# Changing a minibinder against an AlpA family phage regulatory protein

The surface this binder covers is largely helical, with hydrophobic side chains bordered by polar and charged ones. It belongs to an AlpA family phage regulatory protein from Pseudomonadota. All structures and outcomes here are computed, not measured, with changes in binding inferred from how a structure prediction model scores each variant's interface.

Target sequence: MQQTESNFQNHSNTPERLILLDEVESITDFKSSYIYSKIQKGEFPQPVKIGTVSRWKFSEVQNWVHTKIKGDASGKHAEVRA

Starting binder, 67 residues: SAELEQEIRALRMLIRAAREAIDRWERNGPEDDDDREQFRWLRRVYPKWRRWLRRVERRLAAEEAAQ

Co-folded model of the target and the binder:
């Protein structure tokens, strides 16, 4: 049984969309100063530098946003009760 | 492409999560100022994410039509 985590080259090497600050602002509705403030506090995904330009992995930004939504909501248990 | 399909799935998850949280807030009201601020934020981003999803879906459809 193969234990290589789903052929690392094929799955992790699928081109990850790198997004610019403008796109991060559109997704989160945060201003750039606020985003960088959160980065300094370790509360937002760190950018990757491509040359002199900061970019973010789309999946990391979306995962952060999803966790923020679910973390607040799941603090009360999002069970199906009704 | 696989990239676009992954993006669509991620956006749909975000939209579903946001709708559920907004619905809960509207039913129960905010518990404190942080909760109120979070739901105000969700109401701002929810329509943006729906527009983004439509844009990505159109790009995927255009990509498939170009083959």

Each variant makes one change to the current lead, the best binder so far, which at first is the starting design.

## Glu3 to Ala

Glu3, in the binder's first helix, rests against the target's Arg17. What happens when it is trimmed to alanine?

Prediction: The change is harmless by the score but brings no clear gain, and is not kept. Ala3 touches target Pro15, while binder Trp52 loses target Phe58. The glutamate appears dispensable.

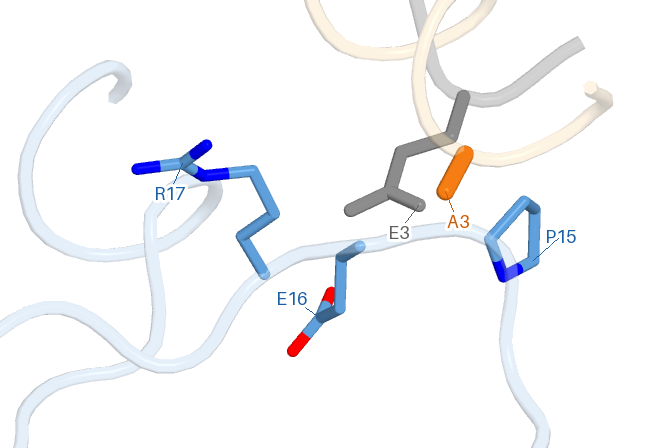
Glu3 to Ala near target Pro15 and Arg17, with the old side chain gray, the new one orange and target residues blue. Here and below, any dashes link polar atoms that lie close in one sampled model; the text follows the consensus of the predictions, so the two can differ.

## Trp41 to Tyr

Trp41, in the binder's second helix, hydrogen-bonds to the target's Thr28 backbone and lies against Phe30, Val65, Lys68 and Ile69. Can tyrosine stand in?

Prediction: The calculation strongly disfavors this variant, and Trp41 stays. The binder can no longer be placed reliably. A single ring probably cannot both cover this patch and reach the backbone as the indole does.

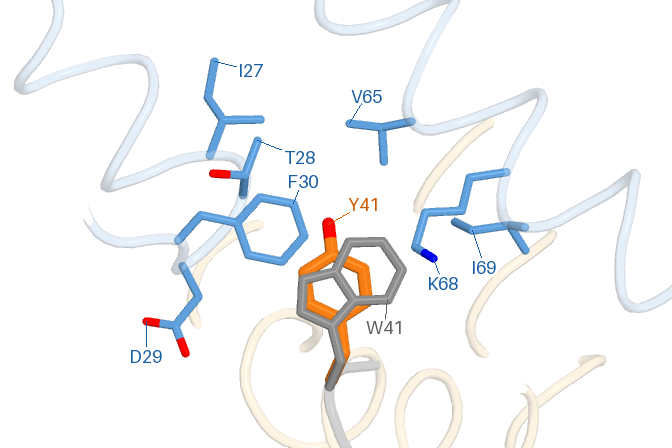
Trp41 to Tyr, overlaid on the earlier pose, with target Thr28, Phe30, Lys68 and Ile69.

## Leu14 to His

The binder's Leu14, in the first helix, contacts target Gln62, Val65 and His66. How does a polar ring compare?

Prediction: Far superior by the score, this variant becomes the current lead. His14 keeps those neighbors, reaches target Ile69 and hydrogen-bonds to Gln62, which may suit this partly polar patch. The pose shifts too. Binder Trp52 trades target Ile27 and Phe58 for Ser26, binder Trp41 leaves target Val65, and binder Glu7 nears the like charge of target Glu23.

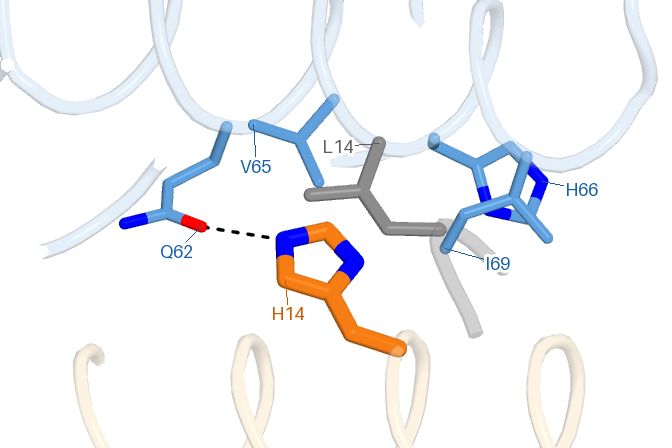
Leu14 to His among target Gln62, Val65, His66 and Ile69.

## Trp49 to Tyr

From the second helix, binder Trp49 hydrogen-bonds to the target's Ile27 backbone and touches Val65 and Ile69. What does tyrosine do here?

Prediction: The change is predicted to be helpful and joins His14 in the current lead. Tyr49 retains the backbone bond and Val65 contact but gives up Ile69 as the pose shifts. The smaller ring may let the helices settle more comfortably.

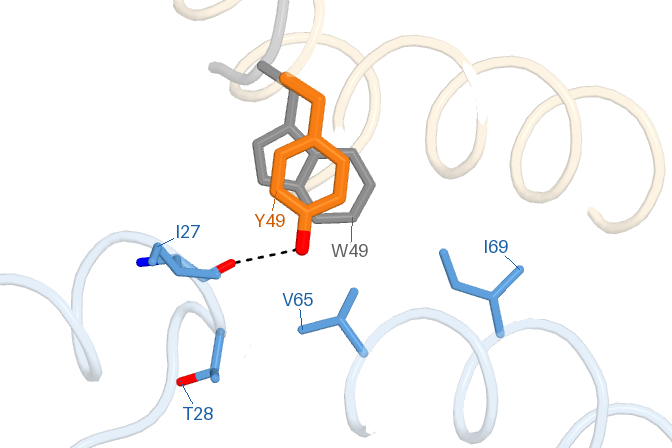
Trp49 to Tyr beside target Ile27, Val65 and Ile69.

## His14 to Gln

Binder His14 now hydrogen-bonds to both the side chain and backbone of target Gln62, and touches Val65, His66 and Ile69. Can glutamine, also polar, do the same job?

Prediction: The variant is inferior by the score and is set aside. The binder moves, and Gln14 touches only target Ile69. Polarity alone seems insufficient, perhaps because a rigid ring holds its bonding atoms in place.

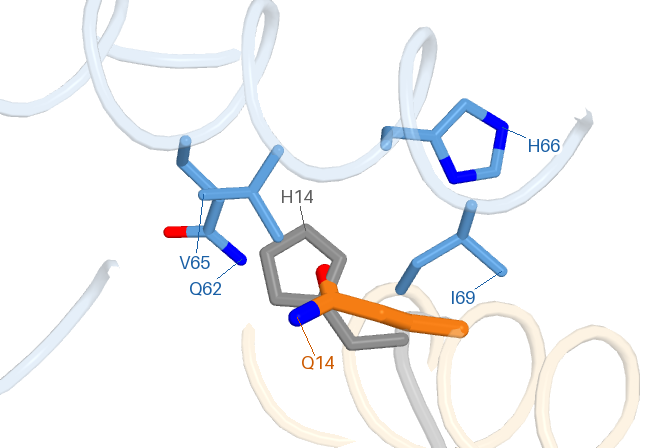
His14 to Gln with target Gln62, Val65, His66 and Ile69.

## Ala17 to Lys

Ala17, in the binder's first helix, sits against target Ile69. What follows if it becomes lysine?

Prediction: This change is expected to be very harmful, so Ala17 remains. No dependable binding pose emerges. A long, charged side chain probably fits poorly where a methyl group meets a hydrophobic surface.

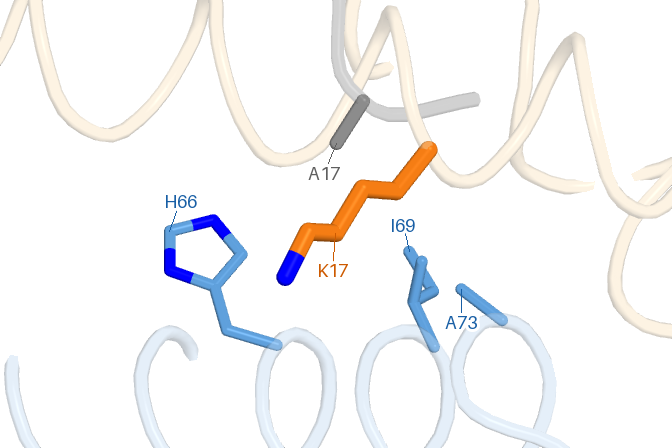
Ala17 to Lys near target His66, Ile69 and Ala73.

## His14 to Leu

Binder His14 bonds to target Gln62 and contacts Val65, His66 and Ile69. With Tyr49 now in the binder, how does the original leucine fare?

Prediction: The calculation disfavors the reversal, and His14 is retained. Leu14 touches target Gln62, Val65 and His66, and binder Trp41 regains Val65, but the bonds to Gln62 and this position's Ile69 contact disappear. Histidine's advantage over both leucine and glutamine likely comes from combining packing with hydrogen bonding.

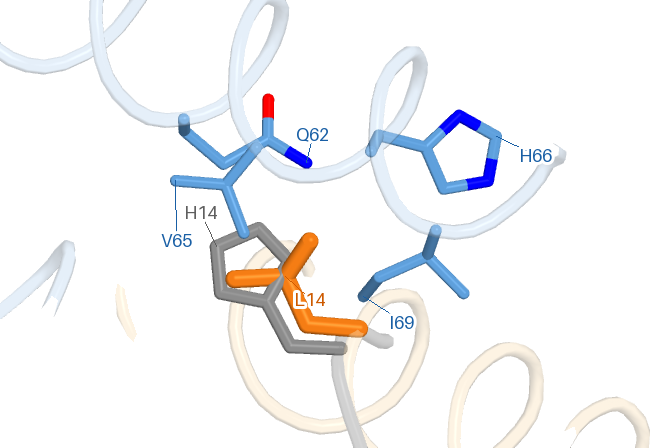
His14 to Leu facing target Gln62, Val65, His66 and Ile69.

## Trp41 to Leu

In the current lead, Trp41 bonds to the target's Thr28 backbone and nestles among Phe30, Lys68 and Ile69. Will an aliphatic side chain serve?

Prediction: Leucine is far inferior by the score and is dropped. The binder's placement becomes uncertain. Since tyrosine also fares badly, the site seems to need the indole's breadth and hydrogen-bond geometry.

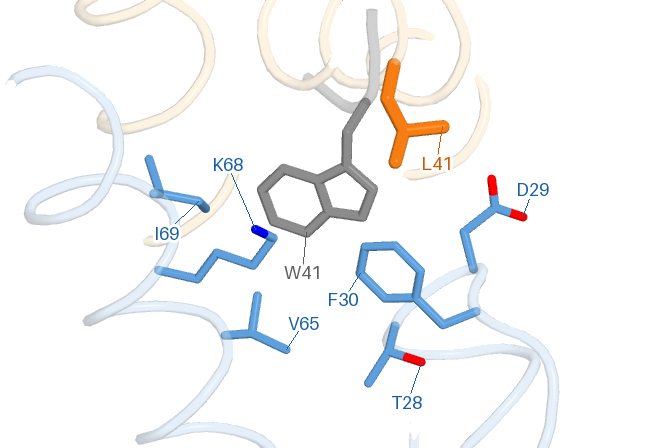
Trp41 to Leu, overlaid on the earlier pose, with target Thr28, Phe30, Lys68 and Ile69.

## Ala18 to Leu

Ala18, in the binder's first helix, only grazes target Ile69. What does the longer reach of leucine bring?

Prediction: The change is predicted to be harmful and is not adopted. Leu18 does meet Ile69, but the pose shifts, binder His14 loses Ile69 and binder Tyr49 loses target Val65. The added bulk appears to displace existing packing.

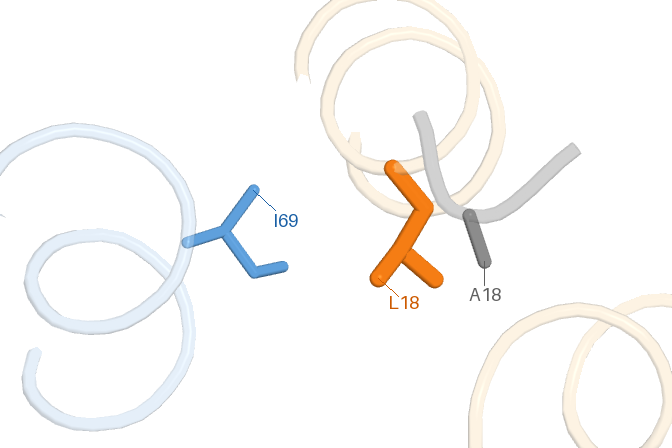
Ala18 to Leu next to target Ile69.

## Lys48 to Gly

Lys48, in the binder's second helix, forms a salt bridge with target Asp29 and a hydrogen bond to the target's Ser26 backbone. What if glycine replaces it?

Prediction: Glycine is heavily disfavored by the calculation, leaving the current lead unchanged. The model finds no convincing pose. Removing the side chain rules out its polar links, and glycine may also loosen the helix.

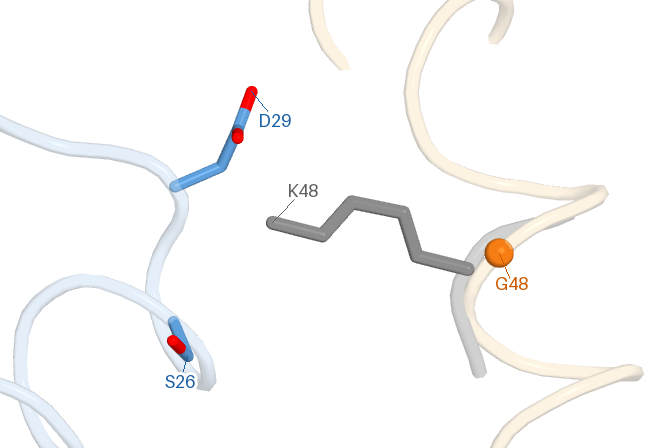
Lys48 to Gly, overlaid on the earlier pose, with target Ser26 and Asp29.

## Lys48 to His

Can histidine take over the links that binder Lys48 makes to target Ser26 and Asp29?

Prediction: By the score this variant is far inferior, so Lys48 stays. Again the pose is unreliable. Histidine is shorter and mostly neutral, so both replacements point to a need for lysine's reach and positive charge.

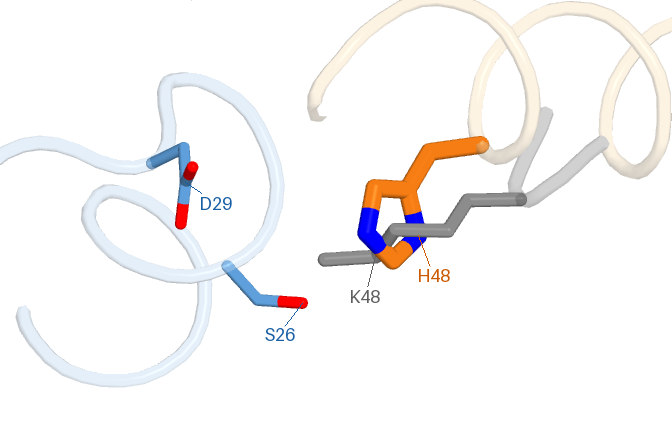
Lys48 to His beside target Ser26 and Asp29.

## Ala18 to Phe

Binder Ala18 lies just within reach of target Ile69. How does an aromatic ring fare there?

Prediction: The change is computed to be very harmful and is discarded. Phe18 contacts Ile69, while binder Tyr49 again loses target Val65. Together with the leucine result, this suggests that there is little spare room.

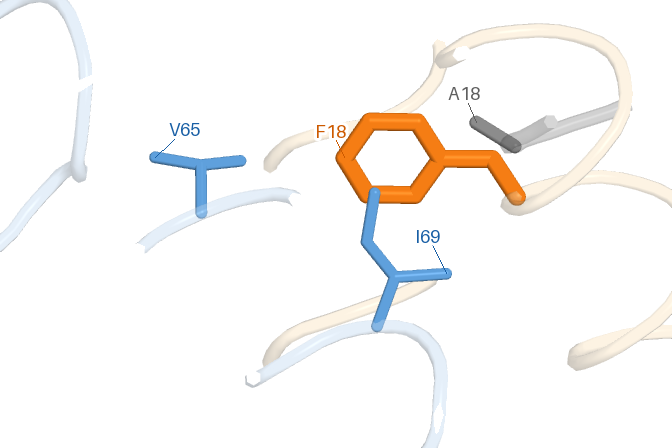
Ala18 to Phe near target Val65 and Ile69.

## Leu42 to Met

Leu42, in the binder's second helix, leans on target Ile69. What comes of exchanging it for methionine, another hydrophobic residue?

Prediction: The calculation strongly disfavors methionine, and Leu42 is kept. Met42 still touches Ile69, so the contacts do not explain the drop. Leucine's branched shape may matter.

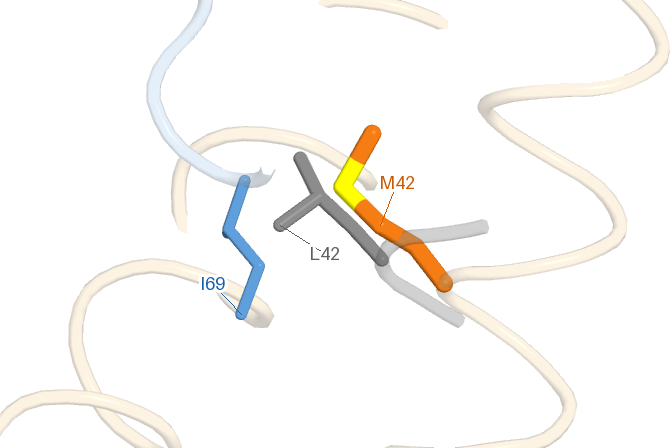
Leu42 to Met against target Ile69.

## Leu42 to Glu

What happens if glutamate takes the place of binder Leu42 against target Ile69?

Prediction: Glutamate is predicted to be very harmful and is not carried forward. The complex has no trustworthy arrangement. Burying a charge beside isoleucine is probably costly, though methionine shows that even a nonpolar substitute can fare badly.

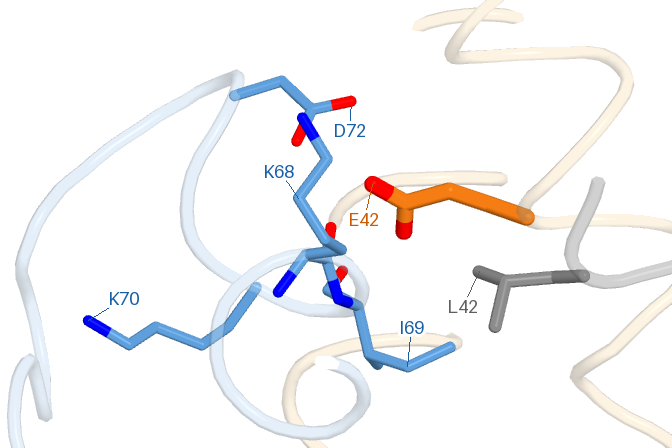
Leu42 to Glu with target Lys68, Ile69, Lys70 and Asp72.

## Trp25 to Phe

Trp25, in the binder's first helix, makes no consistent contact with the target. Does a smaller aromatic ring make a difference?

Prediction: The variant is favored by the calculation and becomes the current lead. Phe25 also lacks a lasting target contact, while distant binder Gln6 now touches target Thr14. The contacts offer no clear explanation, and the effect may be indirect.

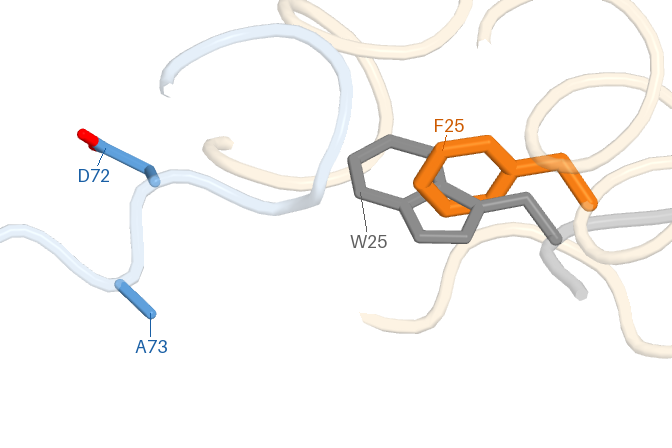
Trp25 to Phe, shown with target Asp72 and Ala73.

## Gln6 to Asp

Gln6, early in the binder's first helix, touches target Thr14. What does a shorter, acidic side chain do?

Prediction: The change is expected to be harmless, about level with the current lead, which keeps Gln6. Asp6 contacts target Phe8 and Asn10 and bonds to the His11 backbone. Binder Glu5 also bonds to target His11, and binder Arg9 meets target Phe8. These extra contacts may count for little if this target loop is flexible.

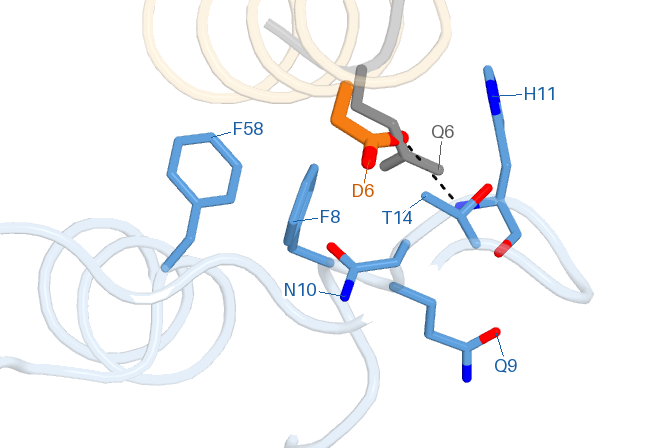
Gln6 to Asp near target Phe8, Asn10, His11 and Thr14.

## Leu14 to His, Trp49 to Tyr and Trp25 to Phe together

The best design overall carries these three changes. It is far superior to the start by the score, and its interface is predicted with confidence.

Final binder: SAELEQEIRALRMHIRAAREAIDRFERNGPEDDDDREQFRWLRRVYPKYRRWLRRVERRLAAEEAAQ

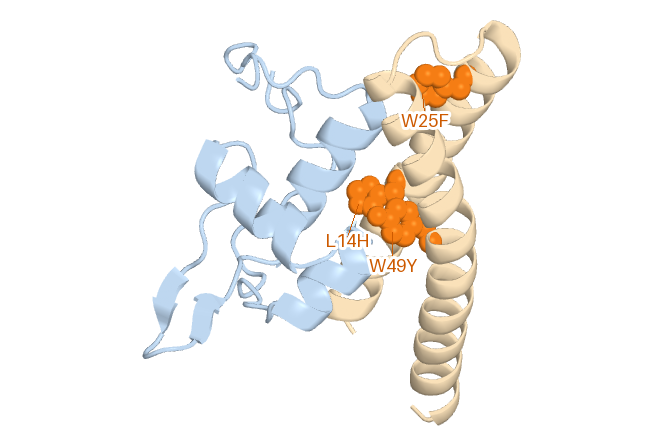
The final complex, with the target pale blue, the binder pale orange and side chains that differ from the start as orange spheres.

What does this target want from a binder? The predictions favor close packing around target Val65 and Ile69, edged with well-placed polar bonds. On the binder's first helix, that means histidine at 14 to pack and bond with target Gln62, and small side chains at 17 and 18. On the second, it means tryptophan at 41 against target Phe30 and the Thr28 backbone, leucine at 42 against target Ile69, lysine at 48 reaching target Asp29, and tyrosine at 49 bonding to the target's Ile27 backbone. Away from the interface, phenylalanine is preferred to tryptophan at binder position 25.

Binder positions 3 and 6 tolerate the changes tried. The calculation disfavors added bulk or charge beside target Ile69, smaller side chains at binder position 41, loss of the long, positive side chain at 48, and even a conservative swap to methionine at 42.